Mutating a nanobody against a ferredoxin family protein

Target, a ferredoxin family protein: MSEEKLYAGIPRREIPWYPRINYELCIGCGQCYNFCPHGVYEWDEEKDRPVVVNPYECVIGCVACGKICDQDAISFPKKEEINDLIKRLREKYAHEKGGSGPGG

Starting nanobody, numbered sequentially rather than by an antibody scheme: QVQLQESGGGLVQAGGSLRLSCAASGSSFHILNMGWYRQAPGKQRELVAHSHSSGRTYYADSVKGRFTISRDNAKNTVYLQMNSLKPEDTAVYYCNAFVRYSKGRMGSYWGQGTQVTVSS

Predicted starting complex, target first:
């Protein structure tokens, strides 16, 4: 059974919180892969670098792998922008769940 | 568990050379990459050089042309040849290794550090 992952009633896929890797800065040290317990990363052995393969397993608000990266190669969206998006999406899905038509 | 043993540090005069070694030991692992970091008192740790199993290498700008990283995969050992040493190279040098175990799990490990002191 495959149910869509939700965050506070919102489909998780609609919230773009996950690490983004600047491969111009990444040296392939493996520390981010080793640190994250959520399976966000896999390792590309041909290119000697981490790959974000499960972005929606990243815990919303978590920036730990970015703090660990000595090369500052990992970034996240601004928390304020994500919080604003979540507020809008929460209202959208509250209206759709509780109304006879789409809410706005 | 993988254990890293550094050696080769010491006191040397400016312009001199040292060779650091770092040997990895443990069971049922293979090394994906190894590197050297350094930390001077009151400063943040910085990457010095890094070597991947593919043969790719990286050097910090401050050491390019003076330091050379190399590997002996049969011994699970990485070396750092440090030439034309400057007082600014004085630091504790740490070895780091990123490994894959036979069960597919990966891990990152650090050595205890070795002191390099470059006098004028």
């Amino acid at each position: 059974m495959s149910e869509e992952k939700l965050y506070a009633g919102i489909p998780r896929r609609e919230i773009p919180w996950y690490p983004r890797i600047n491969y111009e800065l990444c040296i392939g040290c493996g520390q981010c892969y080793n640190f994250c317990p959520h399976g966000v990363y896999e390792w590309d052995e041909e290119k000697d670098r981490p790959v974000v393969v499960n972005p929606y397993e990243c815990v919303i608000g978590c920036v730990a792998c970015g703090k660990i990266c000595d090369q500052d190669a990992i970034s996240f969206p601004k928390k304020e922008e994500i919080n604003d998006l979540i507020k809008r999406l929460r209202e959208k899905y509250a209206h759709e769940k509780g109304g006879s038509g789409p809410g706005g | 568990q993988v254990q890293l043993q550094e050696s080769g540090g010491g006191l040397v005069q400016a312009g001199g050379s040292l060779r650091l070694s770092c040997a990895a030991s443990g069971s049922s692992f293979h090394i994906l990459n190894m590197g050297w970091y350094r930390q001077a008192p009151g400063k943040q740790r910085e990457l010095v050089a890094h070597s991947h199993s593919s043969g790719r290498t990286y050097y910090a700008d401050s050491v390019k042309g003076r330091f050379t990283i190399s590997r002996d995969n049969a011994k699970n050992t990485v070396y750092l040849q440090m030439n034309s040493l400057k007082p600014e190279d004085t630091a504790v040098y740490y070895c780091n290794a990123f490994v894959r175990y036979s069960k597919g799990r990966m891990g990152s490990y650090w050595g205890q550090g070795t002191q390099v002191t470059v006098s004028s």

All structures, and every judgment of whether a mutation raised, lowered or preserved binding, came from computation rather than measurement.

Mutant 1. Leu32→Ile + Asn33→Arg pushed predicted binding downward. In the starting CDR1, Leu32 only grazed target Trp43 and Glu45, while Asn33 hydrogen-bonded to the backbone of target Gly28 and rested against Cys29. The mutant could not be placed reliably on the target. Arginine may have been too long for the site at 33, but the two mutations were not tested separately. The starting design remained the current lead.

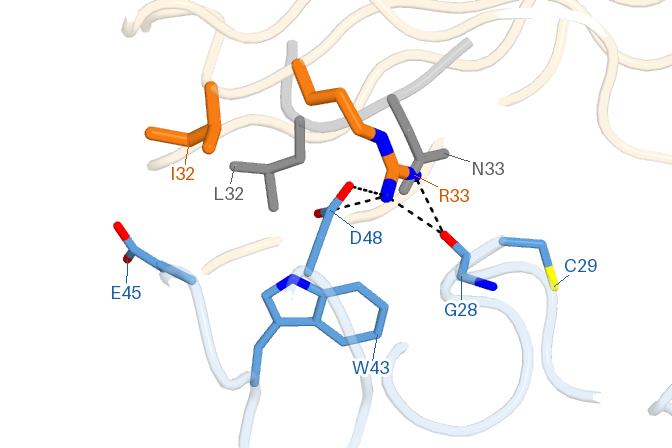
Leu32→Ile + Asn33→Arg near target Gly28, Cys29, Trp43 and Glu45, with old side chains in gray, new ones in orange and target residues in blue. Dashes in these pictures mark polar contacts in a single prediction; the text counts only contacts that most of the models share.

Mutant 2. Ser108→Asn made computed binding much weaker. Ser108, in CDR3, had lain against target Asn34 and hydrogen-bonded to it through its own backbone. Asparagine has the same backbone groups, so its larger side chain may have prevented that close approach, although no dependable complex emerged to confirm this.

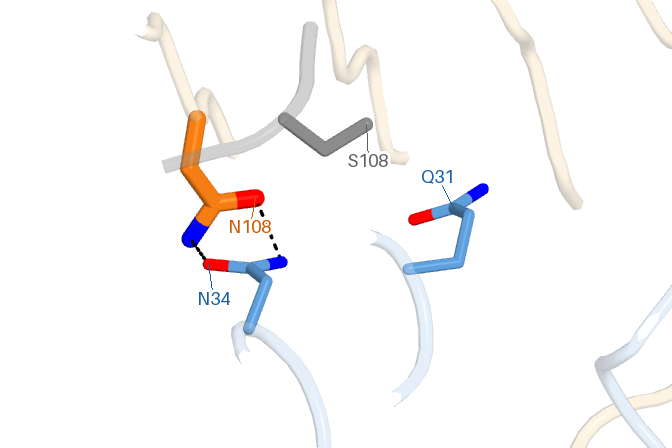
Ser108→Asn beside target Gln31 and Asn34.

Mutant 3. The Phe98→Trp mutation severely compromised predicted affinity. Phe98, in CDR3, had nestled among target Cys29, Gly30, Tyr33 and Trp43, a largely nonpolar patch suited to a phenyl ring. With tryptophan, the binder's position became uncertain, suggesting that the patch had no room for a double ring.

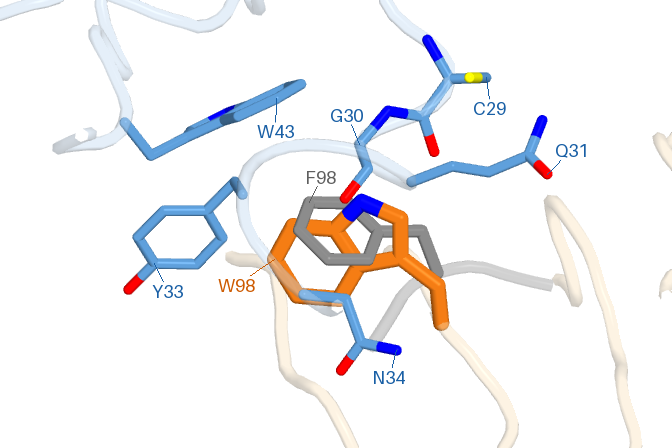
Phe98→Trp among target Cys29, Gly30, Tyr33 and Trp43.

Mutant 4. Applied to this binder, Leu32→Arg was predicted to be highly beneficial. Where leucine had hardly reached the target, arginine lay along target Asp48 and formed a salt bridge with it. Binder His52 and Ser53 also gained hydrogen bonds to Asp48, and binder Tyr58 reached target Gln71, while some contacts with target Ile27 and Cys29 disappeared. A positive charge beside this acidic surface probably outweighed those losses. The mutant became the current lead.

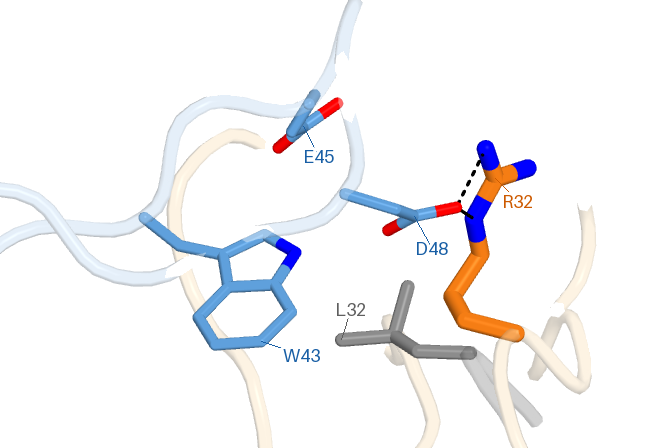
Leu32→Arg with target Trp43, Glu45 and Asp48.

Mutant 5. When Tyr58→Asn was introduced into the current lead, modelled binding declined. The CDR2 tyrosine had spanned target Ile27 and Gln71, whereas asparagine touched only Ile27. The short, polar side chain presumably lacked both the reach and the broad nonpolar face of the ring.

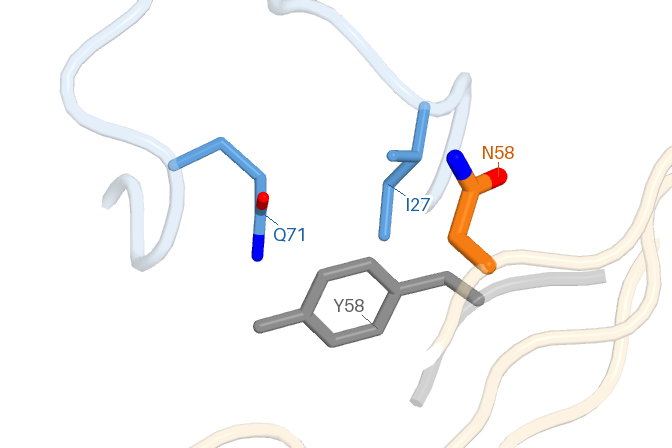
Tyr58→Asn beside target Ile27 and Gln71.

Mutant 6. The Thr57→Leu + Met106→Tyr variant was predicted to bind better. Position 57, in CDR2, made no lasting target contact before or after. In CDR3, Tyr106 preserved methionine's contacts with target Tyr33 and Trp43 and added packing and a hydrogen bond to Glu45. A ring tipped with a hydroxyl suits an aromatic patch bordered by an acid, but neither mutation was tried alone, so the gain belonged to the pair. Both were carried forward.

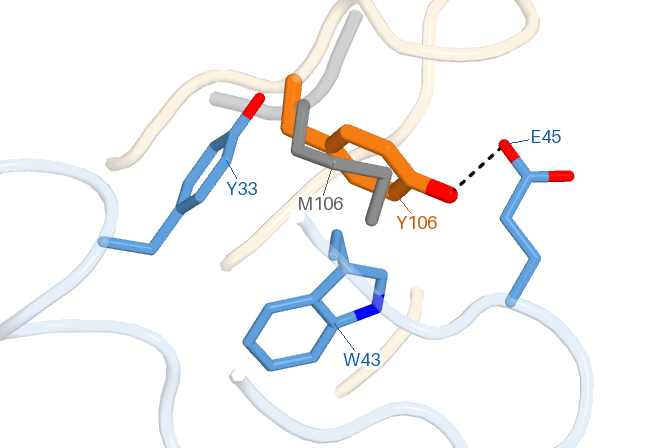
Met106→Tyr with target Tyr33, Trp43 and Glu45.

Mutant 7. Basically, Arg32→Ile pushed computed binding downward. Isoleucine still touched target Asp48 but could not form the salt bridge, and binder Asn96 lost a hydrogen bond to target Gln31. The comparison suggested that position 32 needed charge as well as contact.

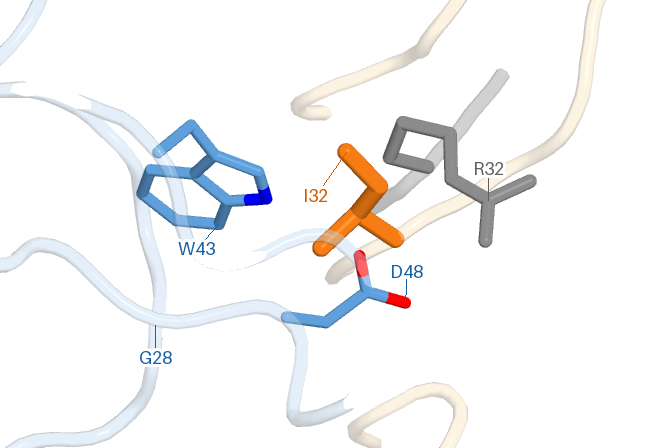
Arg32→Ile near target Gly28, Trp43 and Asp48.

Mutant 8. Ser53→His + Arg100→Tyr made predicted binding weaker. Ser53, in CDR2, had hydrogen-bonded to target Asp48, and Arg100, in CDR3, had formed a salt bridge with target Glu45. The mutant sat differently on the target: His53 brushed target Asn34, while Tyr100 met target Phe35, Pro37 and His38, hydrogen-bonding to the last. These new contacts apparently did not compensate for leaving the original arrangement.

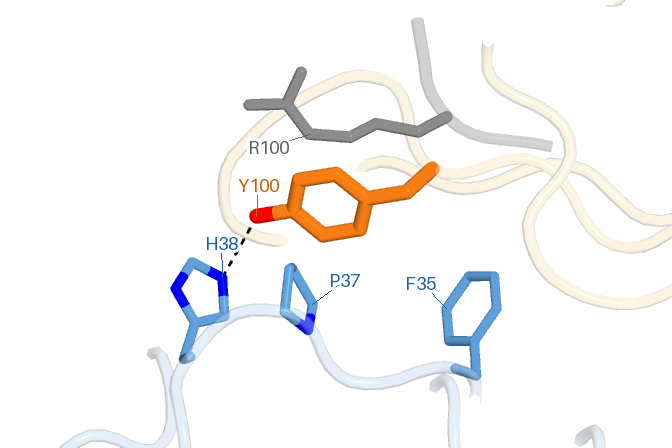
Arg100→Tyr near target Phe35, Pro37 and His38, with the old binder laid onto the new pose.

Mutant 9. The Tyr58→Phe + Asn96→Arg mutations sharply reduced modelled affinity. In the current lead, Tyr58 lay against target Ile27 and Gln71 and hydrogen-bonded to the latter, while Asn96, in CDR3, bonded to target Gln31. Phenylalanine removed a hydroxyl, and arginine put a long, charged side chain in place of a compact amide. No trustworthy complex resulted, so the blame could not be divided.

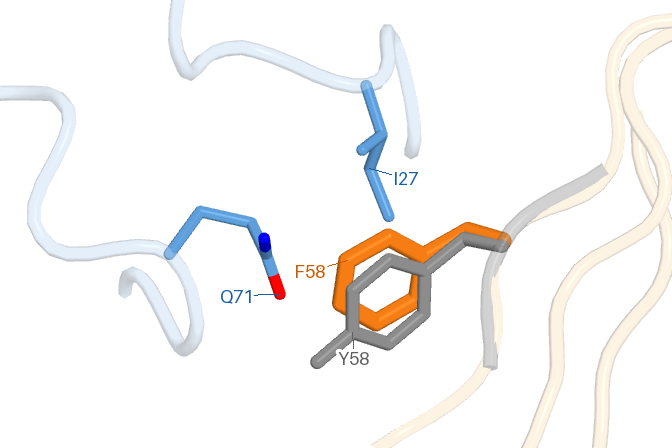
Tyr58→Phe beside target Ile27 and Gln71, with the mutant laid onto the earlier design's pose.

Mutant 10. In this binder, Arg100→Ser was predicted to be detrimental. The salt bridge to target Glu45 vanished, and serine found no persistent partner. Binder Arg32 picked up a hydrogen bond to the Glu45 backbone amid other shifts, but this seemed a poor substitute for pairing opposite charges.

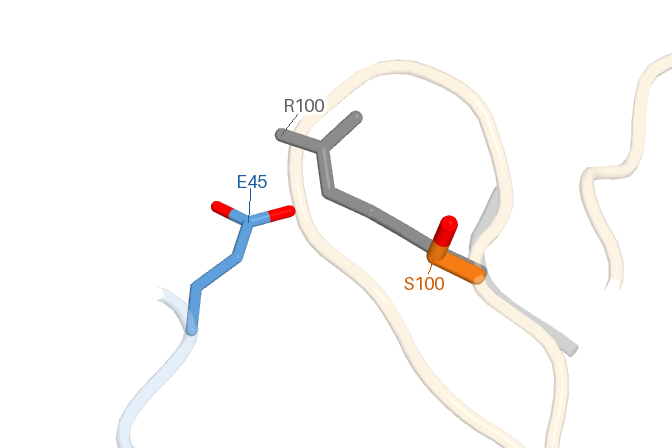
Arg100→Ser with target Glu45.

Mutant 11. When Asn33→His entered the current lead, computed binding declined steeply. Histidine kept the hydrogen bond to the target Gly28 backbone and the contact with Cys29, and it also reached Asp48. Meanwhile, binder Arg32 lost its packing against Asp48, and binder Asn96 its bond to target Gln31. The ring may have crowded its neighbors, though these modest changes did not fully explain so large a drop.

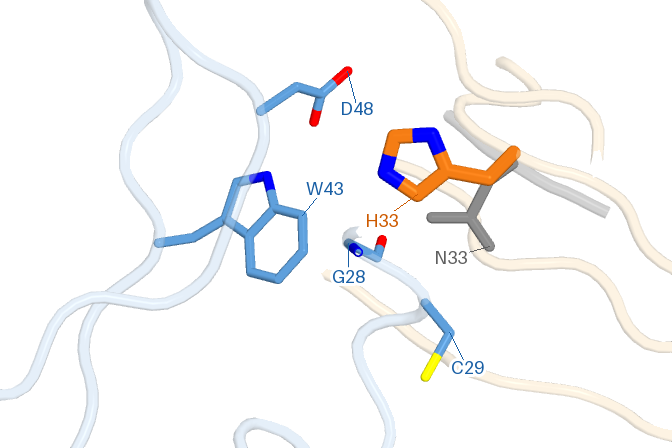
Asn33→His among target Gly28, Cys29, Trp43 and Asp48.

Mutant 12. The His52→Asp variant was expected to bind worse. His52, in CDR2, had touched target Gly28 and Asp48 and hydrogen-bonded to the Asp48 backbone. Aspartate kept only a glancing contact with Asp48. Losing the ring and bringing one carboxylate toward another were both plausible costs.

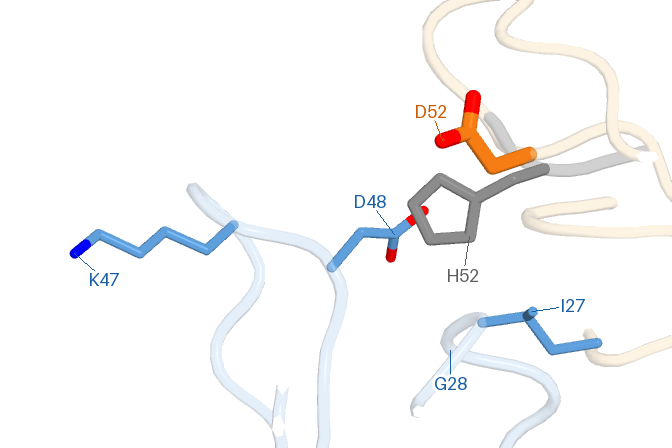
His52→Asp near target Ile27, Gly28, Lys47 and Asp48.

Mutant 13. Tyr106→Lys drove predicted binding down. Lysine still contacted target Tyr33, Trp43 and Glu45, and it replaced the hydrogen bond to Glu45 with a salt bridge. Elsewhere, binder His52 lost its packing against target Gly28 and Asp48. A flexible chain probably covered the aromatic patch less well than a ring, so positive charge was not helpful beside every acid.

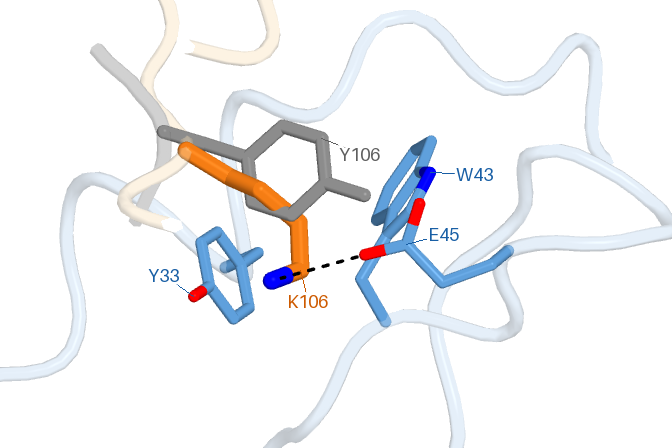
Tyr106→Lys with target Tyr33, Trp43 and Glu45.

Mutant 14. Tyr101→Leu made modelled binding stronger. Neither residue at this CDR3 position held a consistent contact with the target, but the backbone of binder Ser108 regained its hydrogen bond to target Asn34. Direct contacts did not explain the gain, which may have come from a change in the loop's shape. This mutant became the current lead.

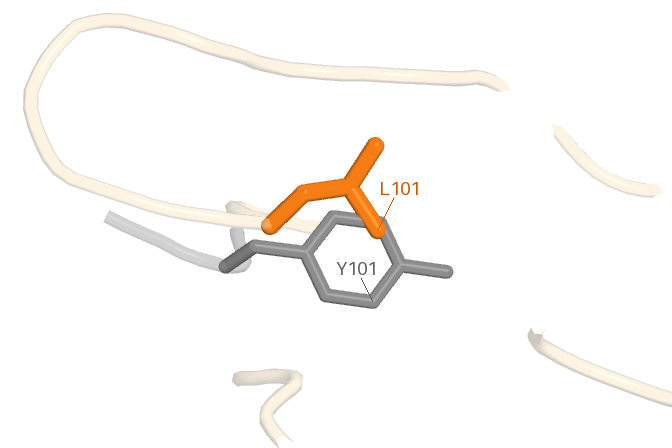
Tyr101→Leu, with no target residue close enough to be drawn.

Mutant 15. The Tyr58→Met + Phe98→Met mutations compromised computed affinity. Met58 kept target Ile27 but lost Gln71. Met98 retained phenylalanine's partners, target Gly30, Tyr33 and Trp43, and added Cys29. The binder's framework gained a salt bridge from Arg45 to target Asp70, while binder Asn33 and His50 lost contact with Cys29. Rigid rings may have fitted better than flexible chains, although either mutation could have caused the decline.

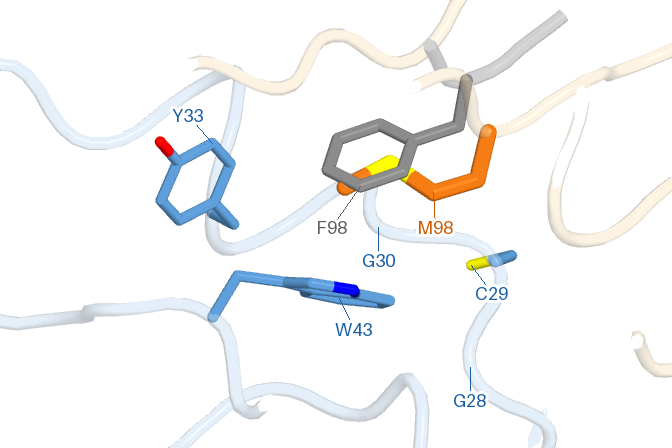
Phe98→Met among target Cys29, Gly30, Tyr33 and Trp43.

Mutant 16. Applied to the current lead, Ser53→Ala + Arg100→Pro was predicted to be very detrimental. Alanine gave up the hydrogen bond to target Asp48 and scarcely touched it, while proline abandoned target Glu45. Binder Ser108 also lost its backbone bond to target Asn34. Proline restricts the backbone and may have distorted CDR3 besides removing a charge, but its effect was not isolated.

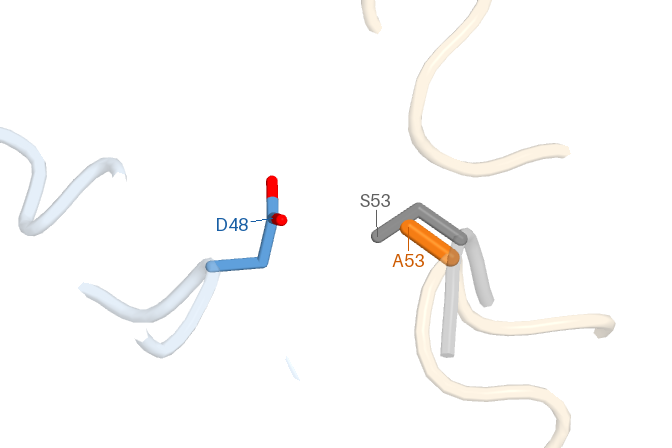
Ser53→Ala beside target Asp48.

Mutant 17. When His52→Asp was introduced again, now alongside Leu101, predicted binding declined. Aspartate maintained none of histidine's contacts with target Gly28 and Asp48. Gains elsewhere, including a backbone hydrogen bond from binder Gly104 to target Tyr33, did not rescue it. The same outcome in two backgrounds strengthened the inference that an acid did not suit this position.

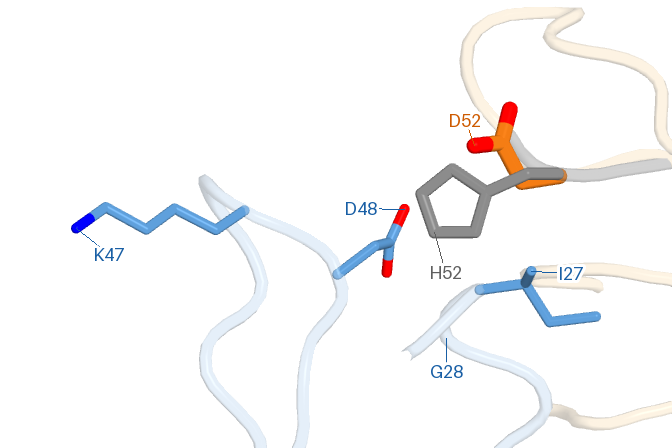
His52→Asp with target Ile27, Gly28, Lys47 and Asp48.

Mutant 18. The Arg32→Leu variant bound worse in the predictions. In the current lead, Arg32 formed salt bridges with both target Glu45 and Asp48, whereas the restored leucine merely skimmed target Trp43 and Asp48. Like the isoleucine mutant, this reversion pointed to the value of a long, positive side chain here.

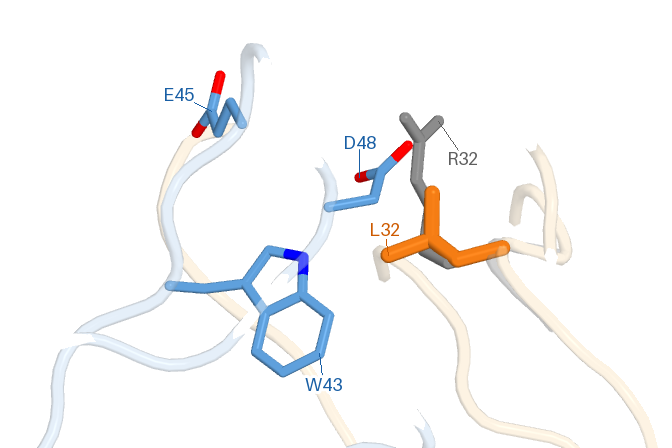
Arg32→Leu near target Trp43, Glu45 and Asp48.

Mutant 19. Ser53→Arg left computed binding basically where it was. Serine's hydrogen bond to target Asp48 gave way to packing against the same residue, with no salt bridge, and binder Arg32 gained a bond to the backbone of target Glu45. The exchanges appeared to balance, and the current lead kept Ser53.

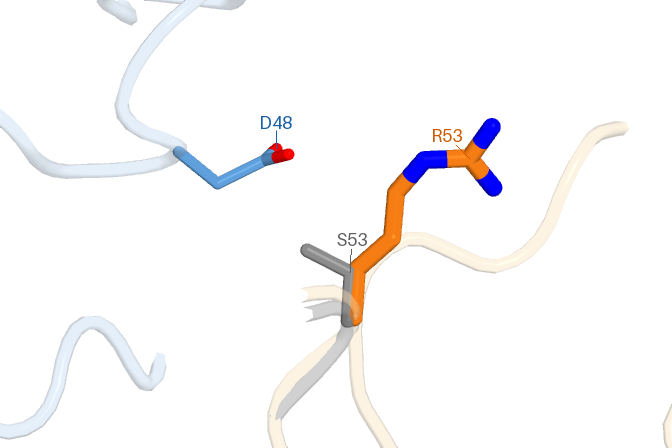
Ser53→Arg beside target Asp48.

The best design overall was mutant 14, which carried Leu32→Arg + Thr57→Leu + Tyr101→Leu + Met106→Tyr. It was predicted to bind far better than the starting nanobody, and its interface was modelled with confidence.

Final sequence: QVQLQESGGGLVQAGGSLRLSCAASGSSFHIRNMGWYRQAPGKQRELVAHSHSSGRLYYADSVKGRFTISRDNAKNTVYLQMNSLKPEDTAVYYCNAFVRLSKGRYGSYWGQGTQVTVSS

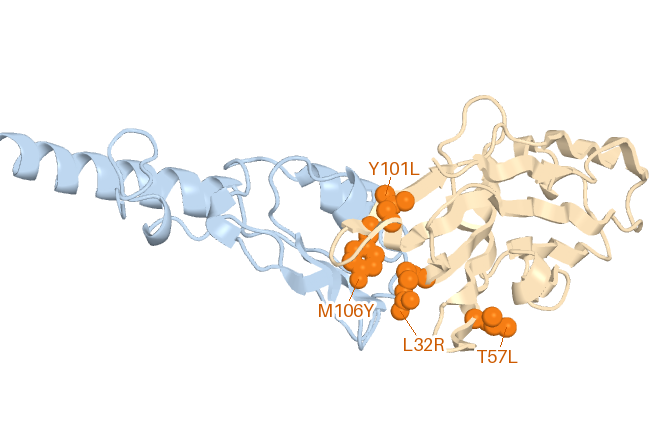
The whole final complex, with the target in pale blue, the binder in pale orange and the side chains that differ from the start as orange spheres.

Against this target, the predictions favored well-placed positive charge and hydrogen-bonding groups facing the acidic Glu45 and Asp48. Binder Arg32 paired with both acids, Arg100 paired with Glu45, and His52 held the Asp48 backbone. Binder position 53 was more tolerant, accepting serine or arginine. For the target's aromatic Tyr33 and Trp43, the predictions favored single rings, namely binder Phe98 and Tyr106, while binder Tyr58 spanned target Ile27 and Gln71.

Compact polar residues were preferred at the remaining close approaches: binder Asn33 at target Gly28 and Cys29, and binder Ser108 at target Gln31 and Asn34. Binder Asn96 also bonded to Gln31, though it was only mutated as part of a pair. Away from direct contact, leucine was favored over tyrosine at binder position 101. The changes to avoid in the binder, by these predictions, were extra bulk at 33, 98 or 108, an acid at 52, loss of arginine at 32 or 100, and loss of the ring at 58 or 106.